# Mutating a minibinder against a MarR-type protein

The binder covers a mostly helical surface of an HTH marR-type domain-containing protein, where hydrophobic patches lie among acidic side chains and several arginines. The binder itself has 65 residues and three helices. All structures and outcomes here are computed predictions, with no experimental measurement behind them.

Target sequence: MLVKQQAVRPAGLTVAQYAALLVLNDHPGVSAAELARRCRVTPQTMTTILRNLEAADLIVRVPHEVHRNVLETRLTEAGRAAFEVADERASAVERRLADEFSAEERETLRALLARCSKVLTEQA

Starting binder: SLSADDRLAILAVQARIDAAQAESPEEREALQQYYFARYLRVEERSKQAKTVREILNIVFGVPDQ

Backbone model:
């Protein structure tokens, strides 16, 4: 599997861990419930992911500055560093695949995908 | 550099190819998690975000959110 072999495994992250770090990087302080929804996993699965990330010192759970009875989840510096390695490798795979196409061909691809999606998601 | 719209179009192709090559339900679920995470990275900046979300829903057999 290209994604398992190139994007996240060298960073020591599972795909689920990478997805959680990505959402936390882009949306700091979101709830565990929101993380689960965005990562398309159950709340129970997200709880396990977060425990493992916290044990590895990639995240911290801290009281909200204003509402101290609410916990925020944030990346540590180590979590950010691990995410950036995996994210750059994921982006590099996308760039490598895109390099097979000219800009004009990529525009055509986008238009063709839109047509495919319309047909497959509509009954008319 | 690769624009958000280009990146999302490439992701849709990657997802379909990887899903076709998946050998187990566990591999398919991991690919689903990966591709929805990559989609979320760029969706705010893309005119093509809805199209790609719809394609990923189809590729992985999940309902729209």
């Amino acid at each position: 599997m290209l994604v398992k072999q190139q994007a996240v495994r060298p960073a020591g992250l599972t795909v689920a861990q990478y997805a959680a770090l990505l959402v936390l990087n882009d949306h700091p302080g979101v709830s565990a419930a929101e993380l689960a929804r965005r990562c398309r996993v159950t709340p129970q699965t997200m709880t396990t992911i977060l425990r493992n990330l916290e044990a590895a010192d990639l995240i911290v759970r801290v009281p909200h500055e204003v509402h101290r009875n609410v916990l925020e989840t944030r990346l540590t510096e180590a979590g950010r560093a691990a995410f950036e390695v995996a994210d750059e490798r994921a982006s590099a795979v996308e760039r490598r695949l895109a390099d097979e196409f000219s800009a004009e061909e990529r525009e055509t691809l986008r238009a063709l995908l839109a047509r495919c999606s319309k047909v497959l998601t509509e009954q008319a | 550099s690769l624009s958000a719209d280009d990146r999302l179009a490439i992701l849709a192709v990657q997802a379909r190819i990887d899903a076709a090559q998946a050998e187990s339900p566990e591999e398919r679920e991991a690919l689903q998690q990966y591709y929805f995470a990559r989609y979320l990275r760029v969706e705010e900046r893309s005119k093509q975000a809805k199209t790609v979300r719809e394609i990923l829903n189809i590729v992985f057999g999940v309902p729209d959110q």

Each variant is compared with the parent sequence, the best design up to that point. Its mutations carry forward only if it ranks higher.

## R38M and L40K

Together, R38M and L40K rank far lower than the starting sequence. In helix 2 of the parent, Arg38 forms salt bridges with target Asp87 and Glu94 and hydrogen bonds with target Tyr18 and Ser91, while binder Leu40 rests against the target's own Arg38. The variant cannot be placed reliably on the target. Losing the arginine's polar network is a plausible cause, though the lysine may contribute.

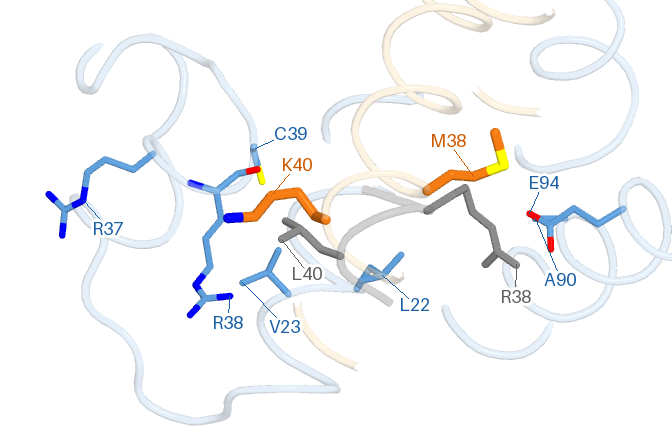
R38M and L40K overlaid on the parent's pose, with old side chains gray, new ones orange and target residues blue, including Leu22, Arg38 and Glu94. Throughout, dashed lines are the polar contacts of just the one model drawn; the text follows the consensus of the predictions, so the two can differ.

## R38Y

R38Y alone ranks far lower. Again no dependable binding pose emerges. Tyrosine can form a hydrogen bond but has no positive charge, which suggests that target Asp87 and Glu94 need a basic partner.

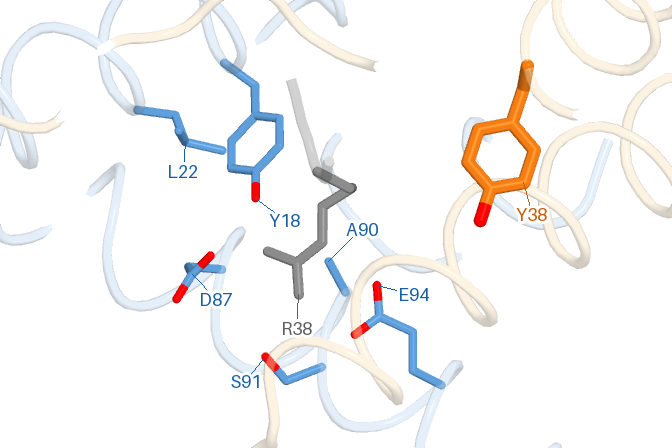
R38Y overlaid on the parent's pose, with target Tyr18, Asp87, Ser91 and Glu94.

## Q21R

With Q21R, the design ranks far higher and becomes the parent sequence. Gln21 in binder helix 1 only grazes target Met1, and the arginine has no lasting target contact. Elsewhere, binder Tyr35 gains a hydrogen bond to target Lys4, and binder Ala9 loses contact with target Arg110. These shifts do not explain so large a gain.

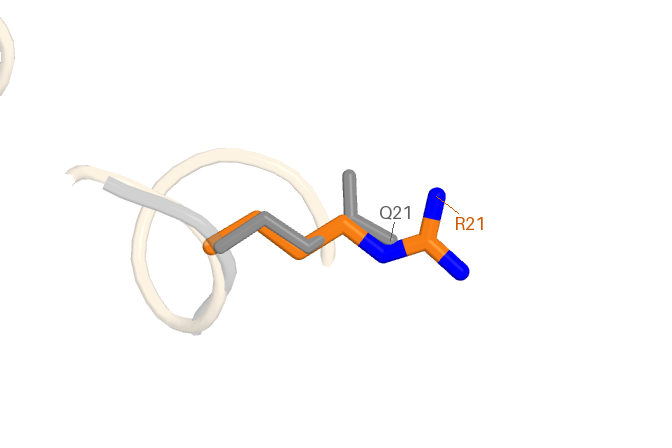
Q21R, with no target residue near enough to be drawn.

## F36D

The F36D variant ranks far lower. Phe36 in binder helix 2 lies against target Arg40, and aspartate keeps that contact while adding a salt bridge. However, binder Asp18 loses its salt bridge to target Lys4, and binder Gln32 leaves target Arg40. A charge pair here may be a poor substitute for a broad aromatic face.

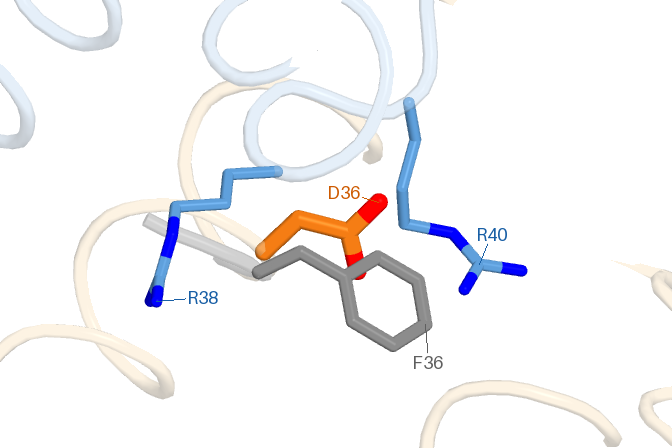
F36D beside target Arg38 and Arg40.

## I10R and Y35I

Combining I10R with Y35I ranks far lower. In the parent, Ile10 of helix 1 nestles among target Leu97, Ala98 and Phe101, and Tyr35 of helix 2 hydrogen-bonds to target Lys4. The variant's position on the target is uncertain. A charge in a hydrophobic patch, the missing hydroxyl or both could be responsible.

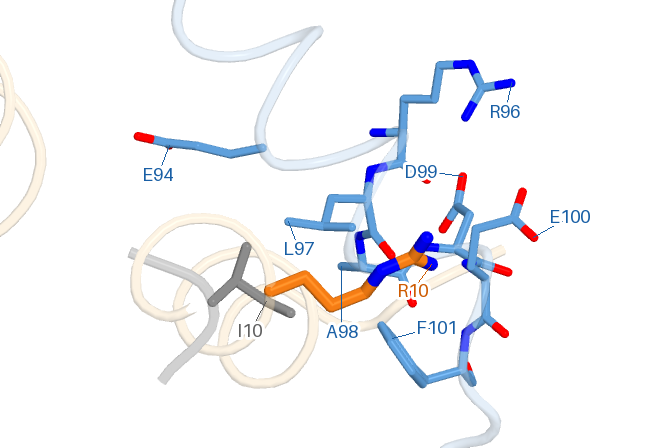
I10R overlaid on the parent's pose, with target Leu97, Ala98 and Phe101.

## D6S

D6S ranks far lower than the parent sequence. Asp6 in binder helix 1 forms salt bridges with target Arg106 and Arg110, whereas serine only brushes Arg106. This basic pair appears to favor a negative charge that a hydroxyl cannot supply.

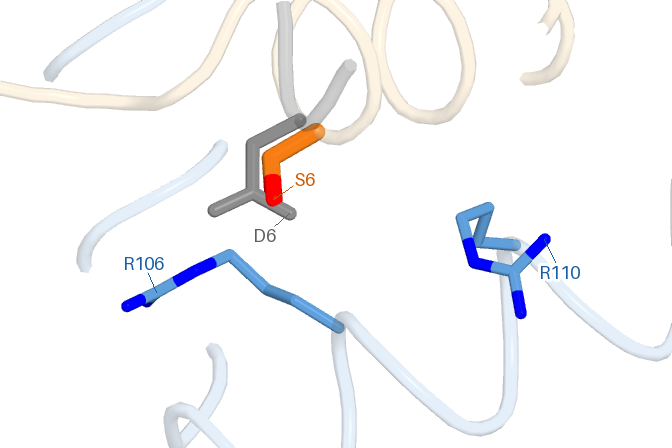
D6S with target Arg106 and Arg110.

## E44G

E44G ranks higher and is carried forward. Neither residue at this binder loop position holds a steady contact with the target. Elsewhere, binder Gln14 gains a hydrogen bond to target Lys4, and binder Phe36 reaches target Cys39. Glycine may let the helices settle differently, but the contacts offer no direct explanation.

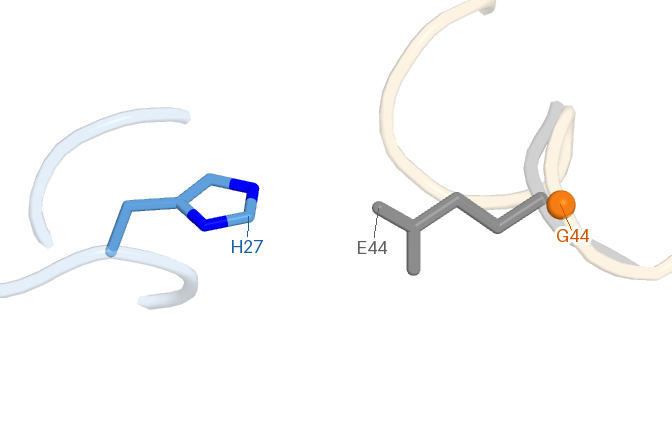
E44G with target His27.

## A12L and F36L

The variant carrying A12L and F36L ranks far lower. In binder helix 1, Leu12 meets target Leu113 more fully than alanine does. Binder Leu36 keeps contact with target Arg40 but loses Cys39, and the bond from binder Gln14 to target Lys4 disappears. Losing the ring may matter, although the two mutations are not separated.

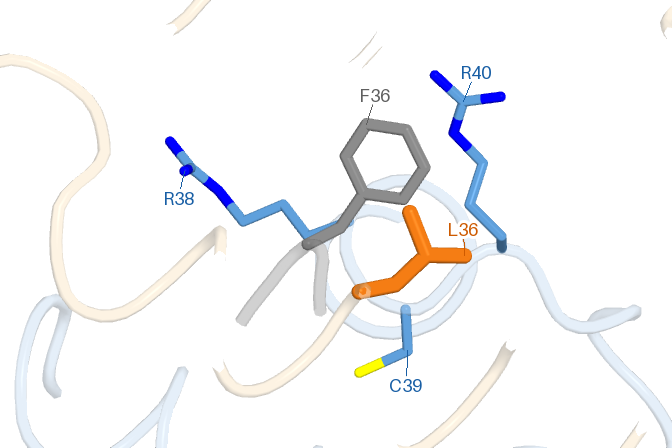
F36L with target Arg38, Cys39 and Arg40.

## R7L and L31F

R7L with L31F ranks lower. Arg7 in binder helix 1 has a salt bridge to target Glu94, which leucine can only touch. In helix 2, Phe31 keeps the leucine's contact with target Met1 and adds Lys4. The extra packing may not repay the lost charge pair, but either mutation could cause the drop.

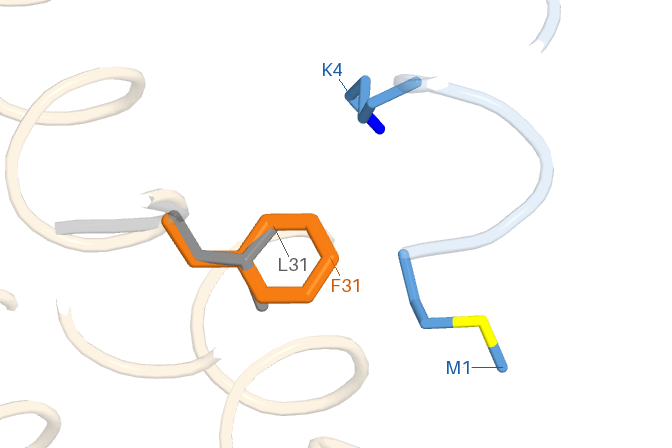
L31F with target Met1 and Lys4.

## P25D and Q33A

The pair P25D and Q33A ranks higher, and both enter the parent sequence. Both lie in binder helix 2, where position 25 has no stable target contact before or after. Gln33 touches target Ala16, Cys39 and Val41, while alanine retains only Cys39. Binder Glu29 gains contact with target Thr45 and a hydrogen bond to the backbone of target Thr42, although binder Arg38 loses its bond to target Ser91. A smaller residue may help seat the helix, but neither mutation can take the credit alone.

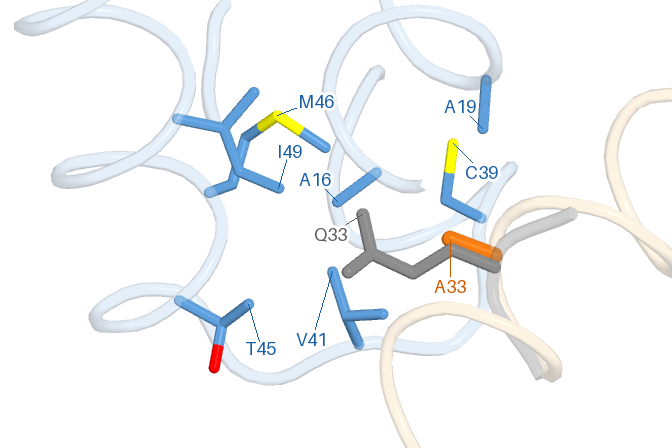
Q33A with target Ala16, Cys39, Val41 and Thr45.

## A33W

On its own, A33W ranks far lower. Where alanine touches only target Cys39, tryptophan reaches Val15, Ala16, Ala19, Val41 and Ile49. Yet binder Glu29 and Gln14 lose their hydrogen bonds to target Thr42 and Lys4, respectively. The bulky ring seems to win local contacts at the expense of the surrounding fit.

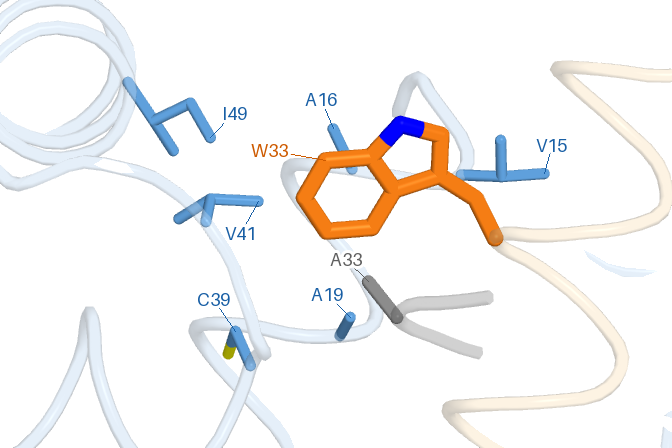
A33W among target Val15, Ala16, Ala19, Val41 and Ile49.

## Q48M

Q48M ranks about level with the parent sequence and is not kept. Gln48, in a binder loop, leans on target Arg110 and hydrogen-bonds to its backbone. Methionine preserves only the packing, so that bond probably adds little.

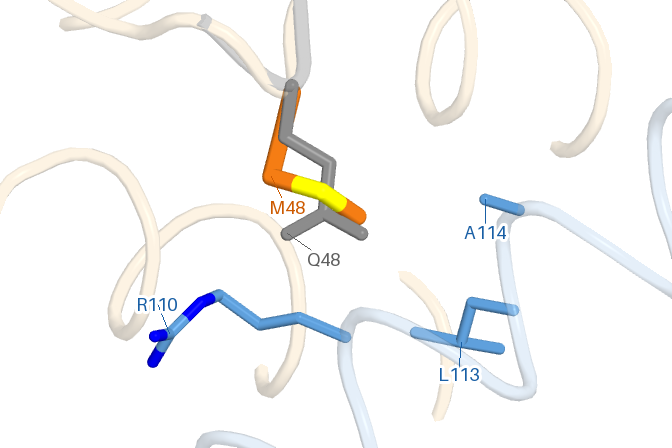
Q48M with target Arg110, Leu113 and Ala114.

## K50L

With K50L, the design ranks lower. Neither side chain at this position in binder helix 3 consistently touches the target, though neighboring Thr51 loses contact with target Leu113. The effect may be indirect, and the contacts leave its cause unclear.

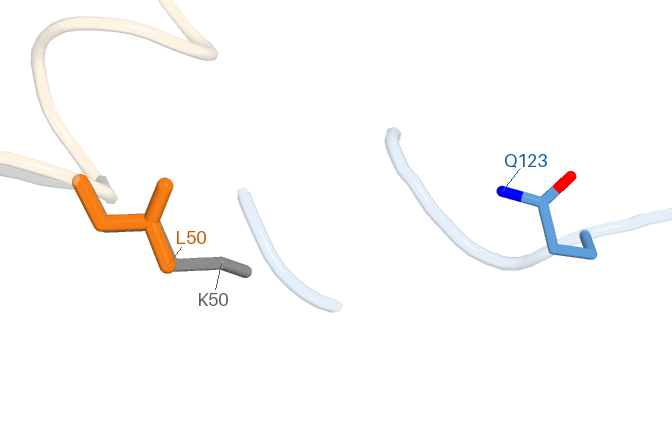
K50L with target Gln123.

## F36D in the updated parent

In this background, F36D ranks lower. Aspartate again forms a salt bridge with target Arg40, but binder positions 33 and 36 both lose target Cys39. Binder Arg53 also comes close to the like-charged target Arg40. As before, the ring's packing appears more useful than the charge pair.

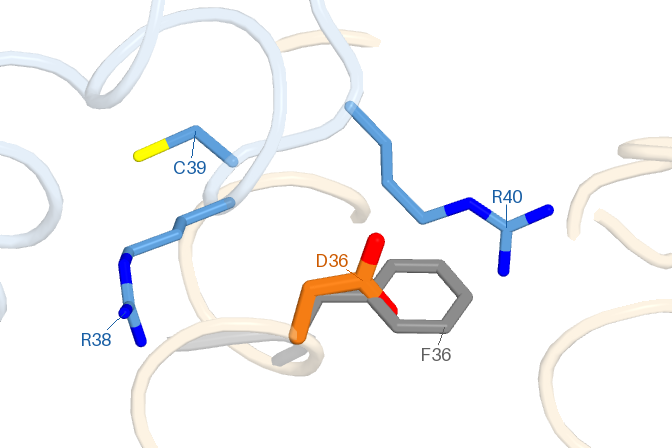
F36D with target Arg38, Cys39 and Arg40.

## R41Y

The R41Y mutation ranks far lower. Arg41 in binder helix 2 lies on target Leu22 and forms salt bridges with Asp26 and Asp87. Tyrosine touches target Leu22 and Asp26 but makes neither bridge, which points to charge as the important feature.

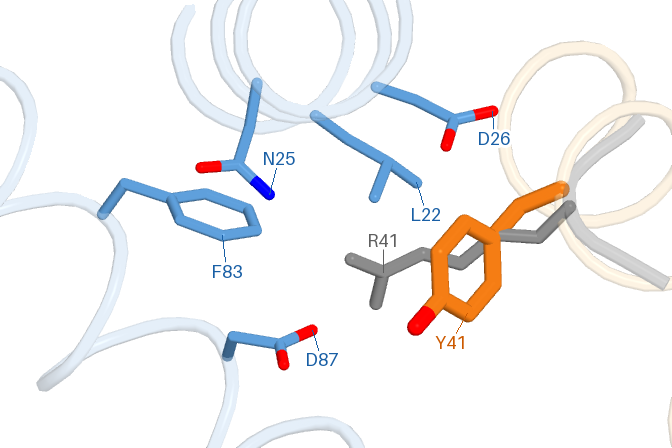
R41Y with target Leu22, Asp26 and Asp87.

## A33W and T51N

Pairing A33W with T51N ranks far lower. Tryptophan again spreads beyond target Cys39 into the hydrophobic patch, and binder Gln14 and Glu29 lose the same hydrogen bonds. In binder helix 3, Thr51 sits against target Leu113 and Ala114, whereas asparagine only skims Ala114 and Ser117. Since A33W alone already causes a large drop, the effect of T51N is unresolved.

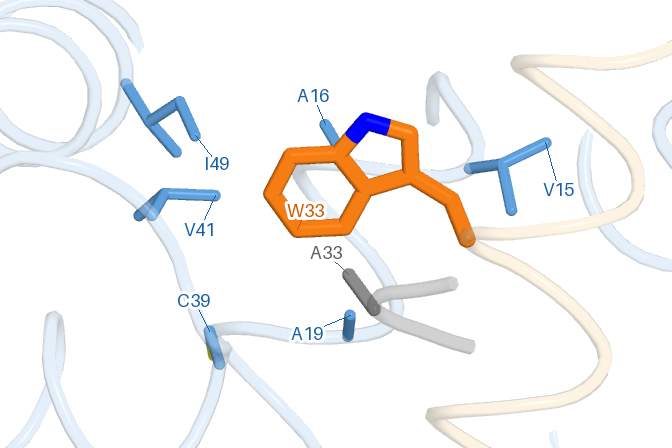
A33W with target Val15, Ala19, Cys39 and Ile49.

## R38Y in the updated parent

Here too, R38Y ranks far lower. Binder Arg38 hydrogen-bonds to target Tyr18 and bridges Asp87 and Glu94, while tyrosine merely rests against Glu94. Binder Arg7 also loses its salt bridge to that glutamate. New hydrogen bonds to it from binder Gln14 and Tyr34 apparently cannot replace the charge pairs.

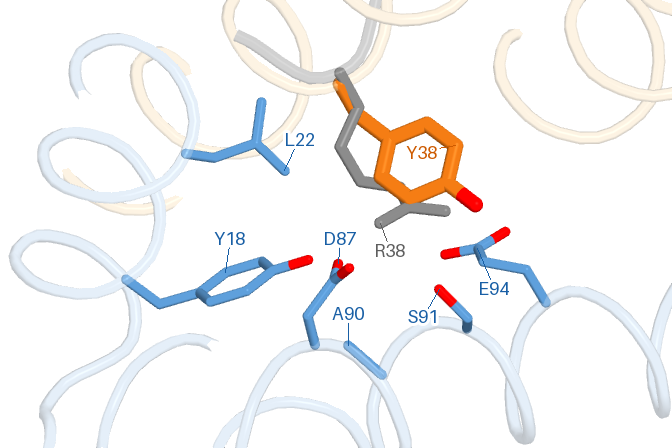
R38Y with target Tyr18, Asp87 and Glu94.

## The design with Q21R, P25D, Q33A and E44G

The best design overall carries Q21R, P25D, Q33A and E44G. It ranks far higher than the start, and its interface is predicted with confidence.

Final binder: SLSADDRLAILAVQARIDAARAESDEEREALQAYYFARYLRVEGRSKQAKTVREILNIVFGVPDQ

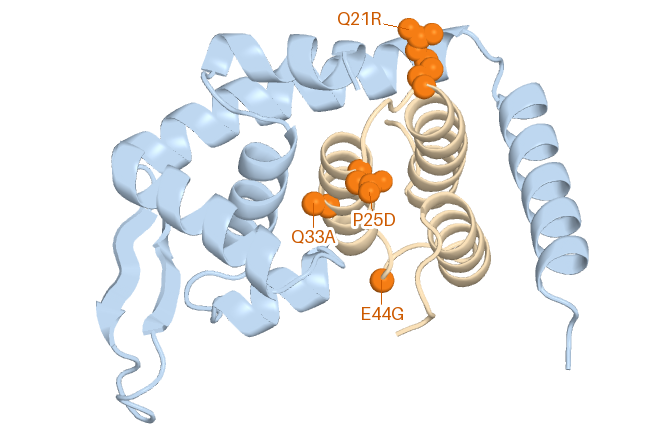
The final complex, with the target pale blue, the binder pale orange and side chains that differ from the start as orange spheres.

## What this target wants from a binder

The predictions favor complementary charge at two sites: binder Arg38 and Arg41 against target Asp26, Asp87 and Glu94, and binder Asp6 against target Arg106 and Arg110. They also favor aromatic Phe36 on the binder beside target Cys39 and Arg40, with a small side chain at binder position 33. Hydrophobic Ile10 and basic Arg7 on the binder look worth keeping, although that evidence comes from paired mutations.

Away from direct contacts, the predictions prefer arginine at binder position 21, glycine at 44, and lysine over leucine at 50. Position 48 accepts glutamine or methionine. They argue against neutralizing binder positions 6, 38 or 41, trading the ring at 36 for a salt bridge, and filling position 33 with tryptophan.